# Antibody substitutions against a Capnocytophaga TonB C-terminal domain-containing protein

The binder, an antibody Fv, covers a helix, a neighbouring strand and nearby loops on a TonB C-terminal domain-containing protein from Capnocytophaga. This surface mixes hydrophobic side chains with charged, mostly acidic ones. All structures and effects described here are computed, not measured.

Target sequence: MIAFRNLFLIGTILGTLSLYAQEEDGIPSTRIDKLPYYLKTDTLTGEKKEIPIKNFLDRWVTKNLQYPKRAVEEMIQGKVIVIFKIDEKGIFSIEEIREGDPLLQEEACRVFDGFPQLFPALQGDKPVSITIAYPIAFRLAN

Starting antibody: VH: QVQLQESGPGLVKPSQTLSLTCSFSGFSLSSPSHGIGWIRQPSGKGLEWLAHIAYYDKIYYNPSLKSRLTISKDTSKNQVSLKITSVTAADTAVYFCARARFFSRILDSWGQGTLVTVSS VL: DIQMTQSTSSLSASVGDRVTITCRASQSLKNKLNWYQQKPGKAVKLLIYWGRRLESGVPSRFSGSGSGTDYTLTISSLQQEDFATYFCQQGFNKPLTFGQGTKLEIK

The two are predicted to dock like this:
């Protein structure tokens, strides 16, 4: 078990979210008044806190992403772009995975295992579906 | 461990609906990394992919059979069902269910199959 | 649909032989090709995924090679338990499609 003792840098690139809003009525609009969020409830106090999608994604991926063992052994690095949707009900689904080796793409899919339902994006007061491009960088460090 | 088991009627008359159930354990369909596919094999012939159901009920059908196929899941029972309407002798085959990973592209665990014969 | 062709339907070999089984696709698969082993009455077994990657628990005598439209499964030293039918399957586009199979028989 050689490479697992080294520091691995697993990076996400969320400096700019690429957002694609889809209109149900056929008149396109790219304006979103509120992005999706996770509602966290303190079970002791009942206090509710909205965690914006960017912060939630970054923490989820940082906590759960694993460098695939075979990819380390084969010295495979690269960027994977996960294209996913949060629909009008706040339900997550992966639409496409672009770029990178298939081993990295498999992990980029697996990392979202157990990903919760969110509150959807809003245009005005109307829940709308959005598509997000989320890049994940797999880099082997010294 | 991952286990899958098909169950079906054994014998079905022409024009009827064939209903199949896949019971599985050792994984969950609540994950985007996994799904269940149905594959069939007529006697002495090749494998034909029929349908796949994944996370959040994302469904794929073989276009050549799409009008006759219905796939569904019952996550509380860890079961996936496949129905094939208007069966003929050409639907006689061994039917397999399999766990799929990576957008239904890799069938990494299979059941043992169940024979369905369409006959008068 | 992507057509998958295994030009050899049956192949005879002896224990200890090196065996190759070929698979051709009607278009480039970008290495999204898988190999399966089927024995009567048994669950189908994944051997190789993404052209050359050995599935966990599969003996190292199995290997995959090829790219683009042409792929090969190799068994380096055939064992008694390896007499079976072998299928390729493309994972590039839906519908998923399979080769018609190559039956490996004892000589």
């Amino acid at each position: 078990m050689i490479a697992f003792r080294n520091l691995f840098l697993i990076g996400t690139i969320l400096g700019t979210l690429s957002l694609y809003a889809q209109e149900e009525d056929g008149i396109p609009s790219t304006r979103i008044d509120k992005l999706p969020y996770y509602l966290k409830t303190d079970t002791l106090t009942g206090e509710k806190k909205e965690i914006p999608i960017k912060n939630f994604l970054d923490r989820w991926v940082t906590k759960n992403l694993q460098y695939p063992k075979r990819a380390v052994e084969e010295m495979i690095q690269g960027k994977v772009i996960v294209i996913f949707k949060i629909d009008e009900k706040g339900i997550f689904s992966i639409e496409e995975i672009r770029e990178g080796d298939p081993l990295l793409q498999e992990e980029a899919c697996r990392v979202f295992d157990g990903f919760p339902q969110l509150f959807p994006a809003l245009q005005g007061d109307k829940p709308v579906s959005i598509t997000i491009a989320y890049p994940i960088a797999f880099r082997l460090a010294n | 461990q991952v286990q899958l088991q098909e169950s079906g009627p054994g014998l079905v008359k022409p024009s009827q609906t064939l209903s199949l159930t896949c019971s599985f354990s050792g994984f969950s369909l609540s994950s985007p990394s996994h799904g269940i596919g149905w594959i069939r094999q007529p006697s002495g012939k090749g494998l034909e992919w029929l349908a796949h159901i994944a996370y959040y009920d994302k469904i794929y059908y073989n276009p050549s059979l799409k009008s006759r196929l219905t796939i569904s899941k019952d996550t509380s029972k860890n079961q996936v069902s496949l129905k094939i309407t208007s069966v003929t002798a050409a639907d006689t085959a061994v039917y397999f269910c399999a766990r799929a990973r990576f957008f239904s592209r890799i069938l990494d665990s299979w059941g043992q199959g169940t024979l369905v014969t369409v006959s008068s | 649909d992507i057509q998958m062709t295994q030009s050899t339907s049956s192949l005879s070999a002896s224990v200890g032989d090196r065996v190759t089984i070929t698979c051709r696709a009607s278009q480039s698969l970008k290495n999204k090709l898988n190999w399966y082993q089927q024995k009567p009455g048994k669950a189908v077994k994944l051997l190789i995924y993404w052209g050359r990657r050995l599935e966990s628990g599969v003996p190292s005598r199995f290997s995959g090679s090829g790219s683009g439209t042409d792929y090969t499964l190799t068994i380096s030293s055939l064992q008694q338990e390896d007499f079976a039918t072998y299928f390729c399957q493309q994972g590039f586009n839906k519908p998923l499609t399979f080769g018609q199979g190559t039956k490996l028989e004892i000589k």

Residues are numbered sequentially along each chain, not by an antibody numbering scheme.

## Design 1: heavy-chain Ser33Val, Tyr55Phe and Phe102Leu

Heavy-chain Ser33 touches target Arg110 and hydrogen-bonds to Asp113. Heavy-chain Tyr55 bonds to the target's Phe115 backbone, and heavy-chain Phe102 rests on target Gln105 and Glu106. What does replacing them do?

Result: The substitutions are predicted to be tolerated, and the starting design stays. The binder shifts, setting its Val33 against target Glu106, Cys109 and Arg110, while its Phe55 and Leu102 make no lasting contact. New helix packing may offset the losses.

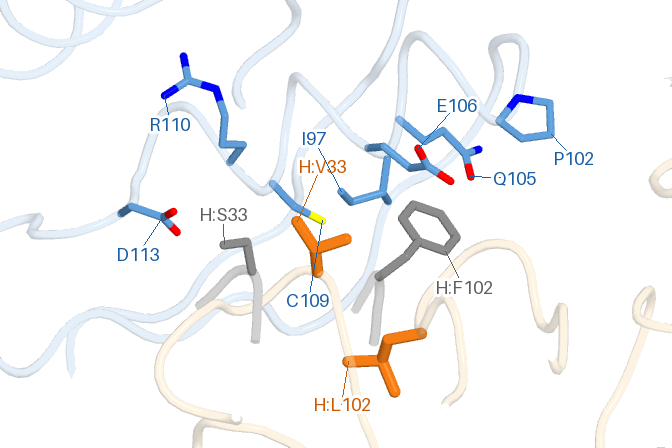
Heavy-chain Ser33Val and Phe102Leu near target Glu106 and Arg110, with old side chains gray, new ones orange and target residues blue. These views use one predicted model apiece and draw its polar contacts as dashes; only those that persist from model to model count as bonds in the text.

## Design 2: heavy-chain Pro32Tyr, Lys58Phe and Phe103Val

Heavy-chain Pro32 touches target Phe112 and Asp113, heavy-chain Lys58 pairs with target Glu95, and heavy-chain Phe103 lies against target Ile94 and Glu96. How does this combination fare?

Result: It is predicted to be neutral and is not kept. Heavy-chain Tyr32 reaches target Phe92 and Ile94, and heavy-chain Val103 moves to the helix. The lost salt bridge may cancel any gain.

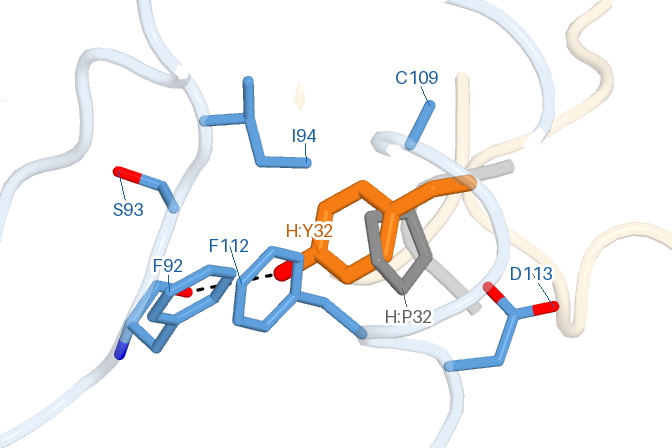
Heavy-chain Pro32Tyr beside target Phe92, Ile94 and Phe112.

## Design 3: heavy-chain Ile59Thr and Phe103Val, light-chain Arg53Tyr

Heavy-chain Ile59 has no stable contact, while heavy-chain Phe103 meets target Ile94 and Glu96. Light-chain Arg53 forms salt bridges with target Glu74 and Asp101 and touches Leu103. Does changing them matter?

Result: The set is predicted to be tolerated, without displacing the starting design. Heavy-chain Val103 still meets target Ile94. Light-chain Tyr53 lies against target Arg70 and Leu103, perhaps compensating for the lost salt bridges.

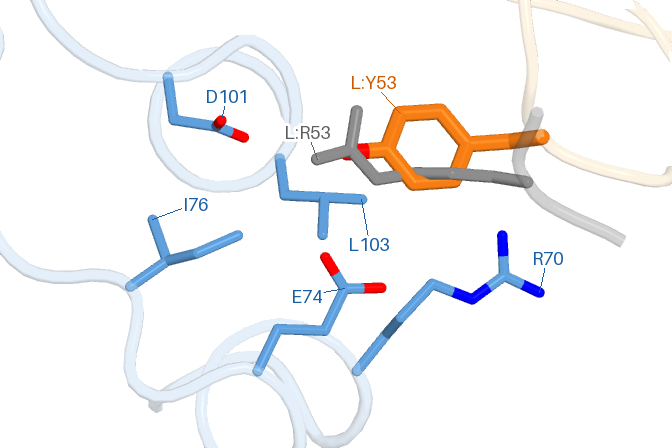
Light-chain Arg53Tyr among target Arg70, Glu74, Asp101 and Leu103.

## Design 4: heavy-chain Phe103Arg, light-chain Tyr49His

Heavy-chain Phe103 covers target Ile94 and Glu96, and light-chain framework residue Tyr49 hydrogen-bonds to target Arg70. What happens with arginine and histidine?

Result: The pair is predicted to be damaging and is dropped. No reliable binding arrangement emerges, so contacts cannot explain the outcome.

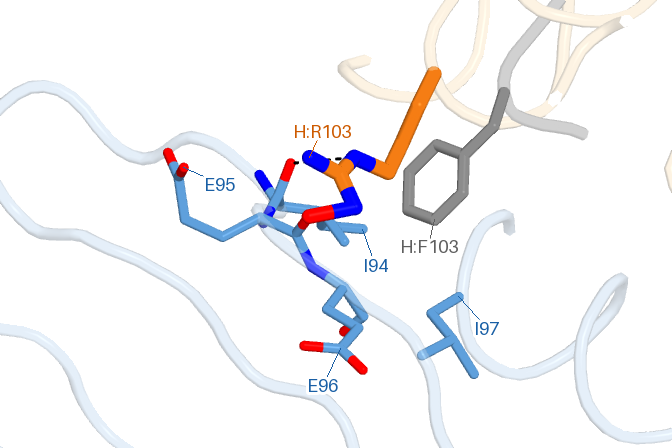
Heavy-chain Phe103Arg with target Ile94, Glu95 and Glu96.

## Design 5: heavy-chain Pro32Phe and Tyr60Glu

Heavy-chain Pro32, in CDR-H1, touches target Phe112 and Asp113, whereas heavy-chain Tyr60 has no regular partner. What follows from replacing both?

Result: The substitutions are predicted to be advantageous, making this the best design so far. Heavy-chain Phe32 spans the target's strand (Phe92, Ser93, Ile94) and helix (Cys109, Phe112), and its backbone bonds to target Asp113. Heavy-chain Glu60 stays disengaged, so the ring's hydrophobic packing is the likelier cause, though it is not isolated here.

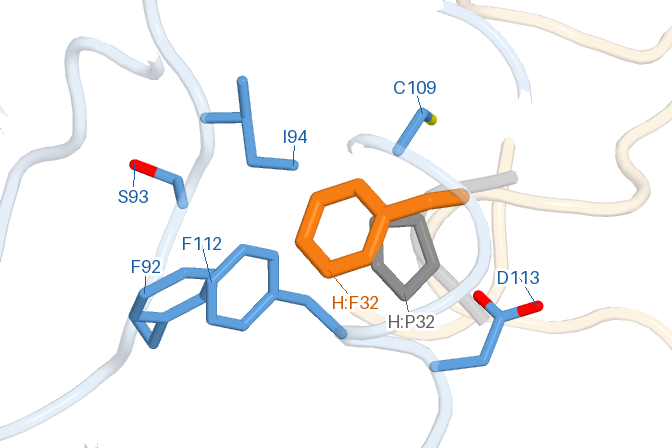
Heavy-chain Pro32Phe among target Phe92, Ile94, Cys109 and Phe112.

## Design 6: heavy-chain Phe103Val

Heavy-chain Phe103, in CDR-H3, now contacts target Ile94, Ile97 and Cys109. How does a smaller hydrophobic residue compare?

Result: Valine is predicted to be tolerated but is not kept. It retains target Ile97 and Cys109 as the binder shifts. Polar contacts gained and lost elsewhere may balance out.

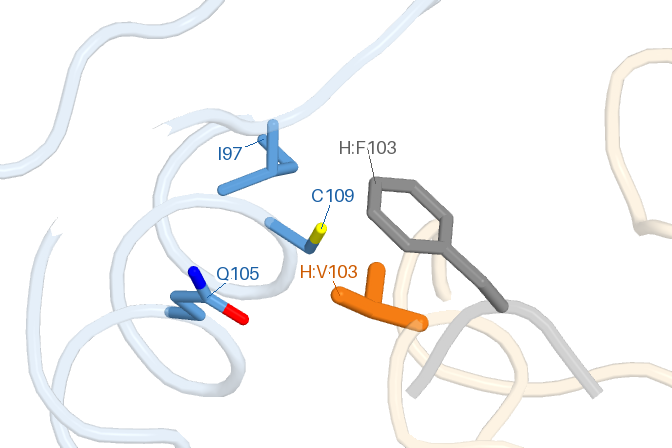
Heavy-chain Phe103Val near target Ile97 and Cys109, with the old binder overlaid on the new pose.

## Design 7: light-chain Arg53Tyr

Light-chain Arg53, in CDR-L2, still pairs with target Glu74 and Asp101. What does tyrosine do on its own?

Result: Little change is predicted, and arginine stays. Light-chain Tyr53 rests on target Arg70 and Leu103 and hydrogen-bonds to Asp101, suggesting that the positive charge is replaceable.

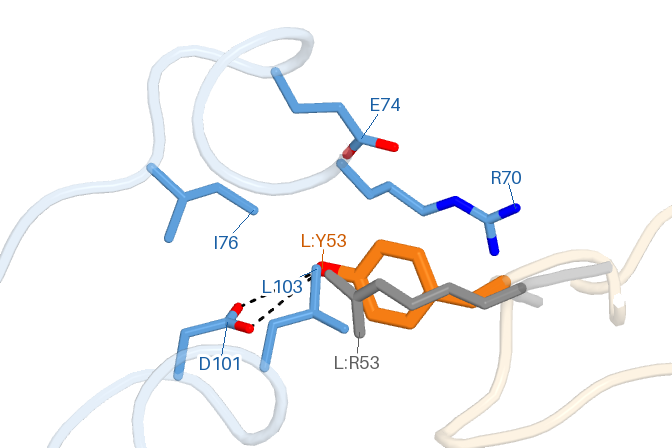
Light-chain Arg53Tyr beside target Arg70, Asp101 and Leu103.

## Design 8: light-chain Trp50Leu and Arg52His

Light-chain Trp50 sits on target Pro102 and hydrogen-bonds to Glu106, while light-chain Arg52 pairs with target Glu74. How do smaller residues fare?

Result: Predicted to be damaging, the pair is discarded. The binder cannot be placed with confidence. Losing the broad ring or the salt bridge could be responsible.

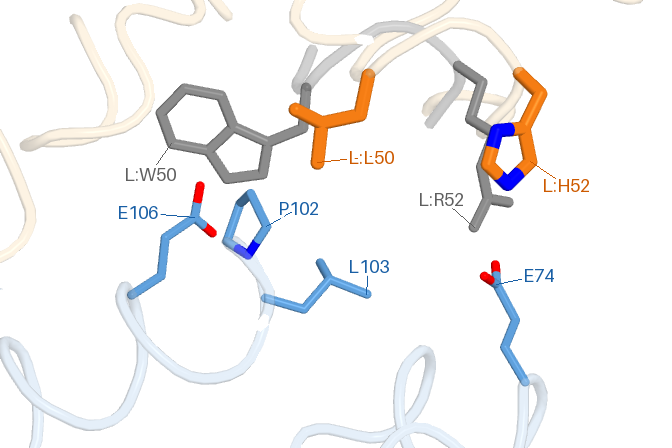
Light-chain Trp50Leu and Arg52His with target Glu74, Pro102 and Glu106.

## Design 9: heavy-chain Ser33Leu and Phe102Ala, light-chain Arg53Tyr

Heavy-chain Ser33 hydrogen-bonds to target Asp113, and heavy-chain Phe102 covers target Ile97, Gln105, Glu106 and Cys109. Light-chain Arg53 pairs with target Glu74 and Asp101. What is the joint effect?

Result: The combination is predicted to be damaging and is dropped, its placement uncertain. Since light-chain Arg53Tyr is tolerated alone, suspicion falls on the heavy-chain substitutions, perhaps the loss of the ring.

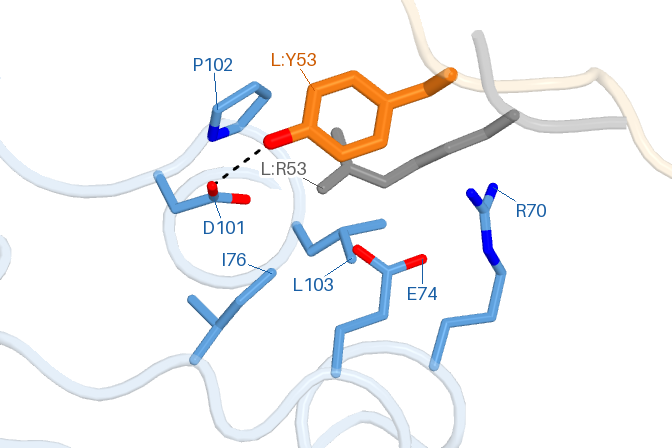
Light-chain Arg53Tyr with target Glu74, Asp101 and Leu103.

## Design 10: heavy-chain Ser33Leu and Tyr56Arg

Heavy-chain Ser33 bonds to target Asp113, while heavy-chain Tyr56, in CDR-H2, only grazes target Phe115. What do leucine and arginine change?

Result: The pair is predicted to be strongly advantageous and is carried forward. The binder shifts, and its Leu33 meets target Glu106. Heavy-chain Arg56 lies along target Ile91 and Ser93 and hydrogen-bonds to the Phe92 backbone. This hold on the strand may help, but neither substitution is tested alone.

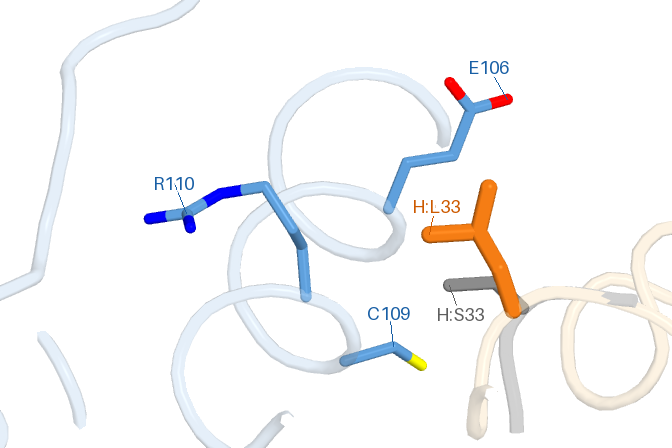
Heavy-chain Ser33Leu near target Glu106, Cys109 and Arg110, with the old binder overlaid on the new pose.

## Design 11: heavy-chain Phe32Leu, light-chain Tyr49Phe

Heavy-chain Phe32 contacts target Phe92, Ser93, Ile94, Cys109 and Phe112. Light-chain Tyr49 now rests on target Pro102. What does trimming both do?

Result: A severely damaging effect is predicted, and neither is kept. Light-chain Phe49 still meets target Pro102, but heavy-chain Leu32 loses target Phe92, Ser93 and Cys109, making it the likelier cause.

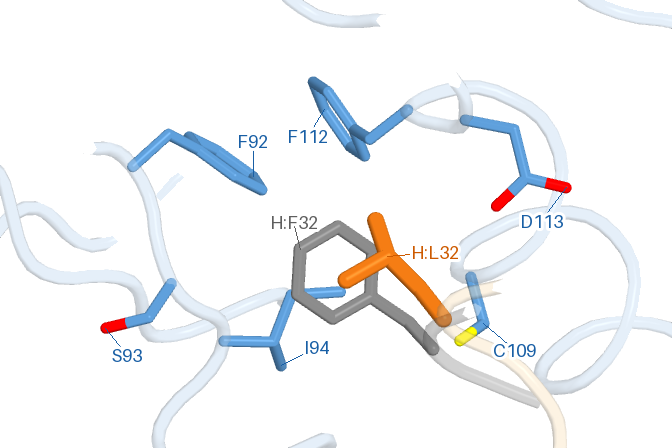
Heavy-chain Phe32Leu among target Phe92, Ile94 and Phe112.

## Design 12: light-chain Arg53Trp and Ser56Glu

Light-chain Arg53 pairs with target Glu74 and Asp101 and touches Ile76, while light-chain Ser56 brushes target Arg70. How do tryptophan and glutamate compare?

Result: They are predicted to be strongly damaging and are dropped. The binder shifts, its Trp53 meeting target Arg70, Glu74, Ile76 and Leu103, and its Glu56 finding no steady partner. Tyrosine also removes the salt bridges yet is tolerated in earlier designs, so extra bulk or the added negative charge may matter.

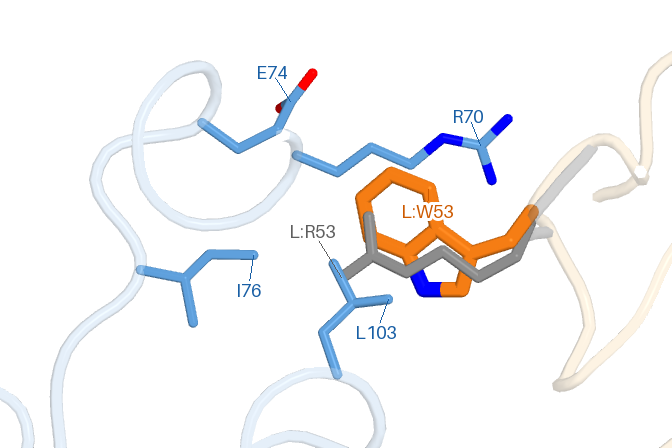
Light-chain Arg53Trp near target Arg70, Glu74 and Leu103, with the old binder overlaid on the new pose.

## Design 13: heavy-chain Phe32Leu

Heavy-chain Phe32 bridges the target's strand and helix. What does leucine do with no accompanying substitution?

Result: Alone, it is predicted to be strongly damaging, so phenylalanine stays. Heavy-chain Leu32 keeps target Ile94, Cys109 and Phe112 but misses Phe92 and Ser93. The ring's reach to the strand appears important.

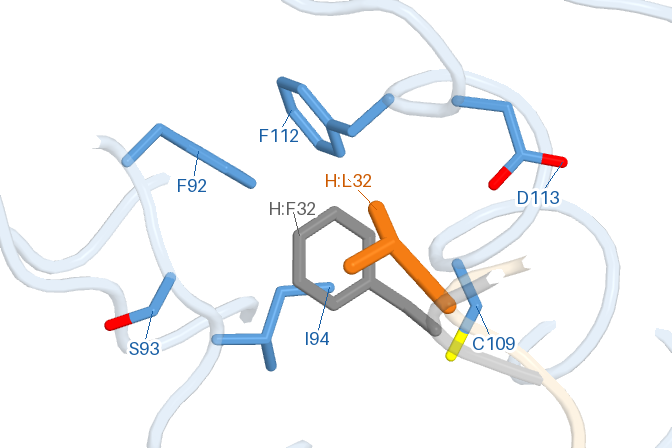
Heavy-chain Phe32Leu with target Phe92, Ser93, Ile94 and Cys109.

## Design 14: heavy-chain Leu33Arg and Ile106Val, light-chain Leu29Ile

Heavy-chain Leu33 touches target Glu106, heavy-chain Ile106 skims target Pro102, and light-chain Leu29 has no persistent contact. How does this set fare?

Result: Predicted to be advantageous, it becomes the best design so far. Heavy-chain Arg33 lies against target Arg110, while the other new residues make no stable contact. Heavy-chain Arg56 gains a bond to the target's Phe115 backbone. Contact between like charges does not readily explain the gain, which may be indirect.

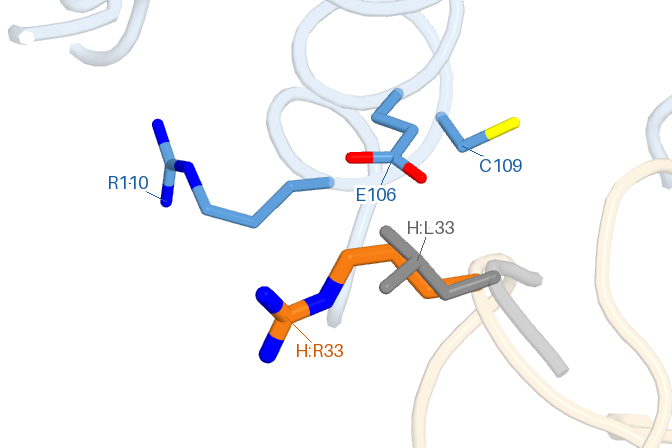
Heavy-chain Leu33Arg beside target Glu106, Cys109 and Arg110.

## Design 15: heavy-chain Arg33Ser and Arg56Asn

Heavy-chain Arg33 touches target Arg110, and heavy-chain Arg56 bonds to the backbone of target Phe92 and Phe115. What happens with short polar residues?

Result: The pair is predicted to be severely damaging, and both arginines stay. No dependable arrangement is found. The shorter side chains may lack the necessary reach.

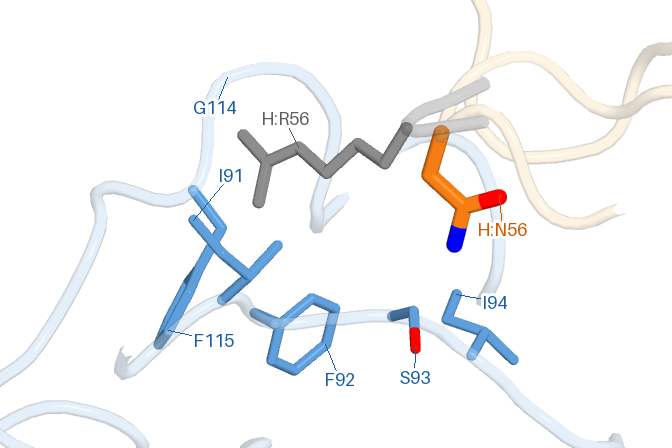
Heavy-chain Arg56Asn near target Phe92 and Phe115, with the variant overlaid on the earlier design's pose.

## Design 16: heavy-chain Phe103Val

Heavy-chain Phe103 now covers target Ile94, Glu96, Ile97 and Cys109. How does valine fare in this setting?

Result: Here it is predicted to be advantageous and is kept. Heavy-chain Val103 lies along target Ile94, Glu95 and Glu96, and heavy-chain Arg56 regains target Ile91. The same substitution is neutral in design 6, so its fit against the strand probably depends on the intervening changes.

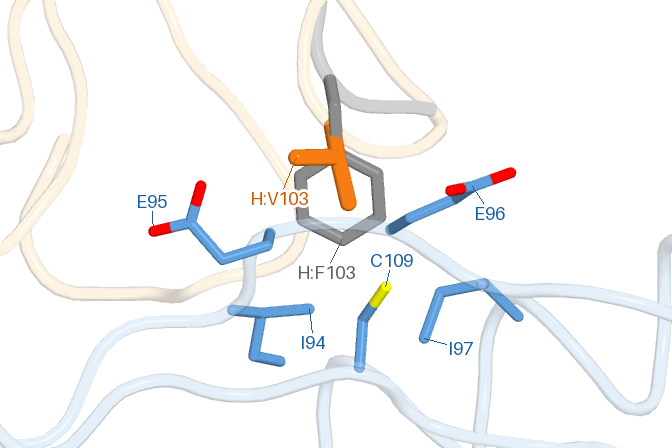
Heavy-chain Phe103Val beside target Ile94, Glu95 and Glu96.

## Design 17: heavy-chain Ser30Arg, Arg101Asn and Phe102Val

Heavy-chain Ser30 grazes target Asp113, heavy-chain Arg101 forms a salt bridge with target Glu106, and heavy-chain Phe102 covers target Pro102, Gln105 and Glu106. What does replacing them do?

Result: The set is predicted to be strongly damaging and is discarded. Heavy-chain Arg30 remains peripheral, heavy-chain Asn101 offers target Glu106 only a hydrogen bond, and heavy-chain Val102 loses steady contact. A looser modelled grip on the helix is the likely reason.

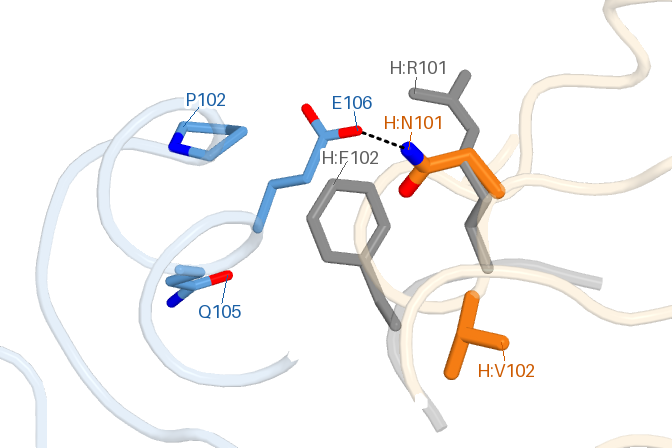
Heavy-chain Arg101Asn and Phe102Val with target Pro102, Gln105 and Glu106.

## The best design overall

Design 16 is predicted to be far better than the start. It carries heavy-chain Pro32Phe, Ser33Arg, Tyr56Arg, Tyr60Glu, Phe103Val and Ile106Val, plus light-chain Leu29Ile.

Final sequence: VH: QVQLQESGPGLVKPSQTLSLTCSFSGFSLSSFRHGIGWIRQPSGKGLEWLAHIAYRDKIEYNPSLKSRLTISKDTSKNQVSLKITSVTAADTAVYFCARARFVSRVLDSWGQGTLVTVSS VL: DIQMTQSTSSLSASVGDRVTITCRASQSIKNKLNWYQQKPGKAVKLLIYWGRRLESGVPSRFSGSGSGTDYTLTISSLQQEDFATYFCQQGFNKPLTFGQGTKLEIK

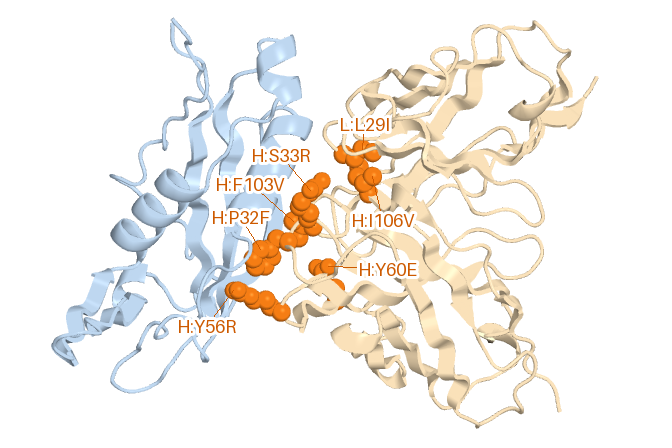
The final complex, with the target pale blue, the binder pale orange and substituted side chains as orange spheres.

## What this target wants from a binder

The predictions most clearly favor an aromatic ring at heavy-chain position 32, spanning the target's strand and helix. They also favor heavy-chain Arg56 reaching the target backbone, alongside heavy-chain Arg33, although both are tested only in combinations. In that setting, compact heavy-chain Val103 suits the strand.

On the helix, combined substitutions suggest keeping positively charged heavy-chain Arg101 opposite target Glu106, and the rings of heavy-chain Phe102 and light-chain Trp50 near target Pro102. Light-chain position 53 accepts arginine or, in earlier designs, tyrosine.

The predictions argue against leucine at heavy-chain position 32, and against jointly shortening heavy-chain residues 33 and 56, heavy-chain residues 101 and 102, or light-chain residues 50 and 52. They also disfavor light-chain Trp53 with Glu56, and heavy-chain Arg103 with light-chain His49.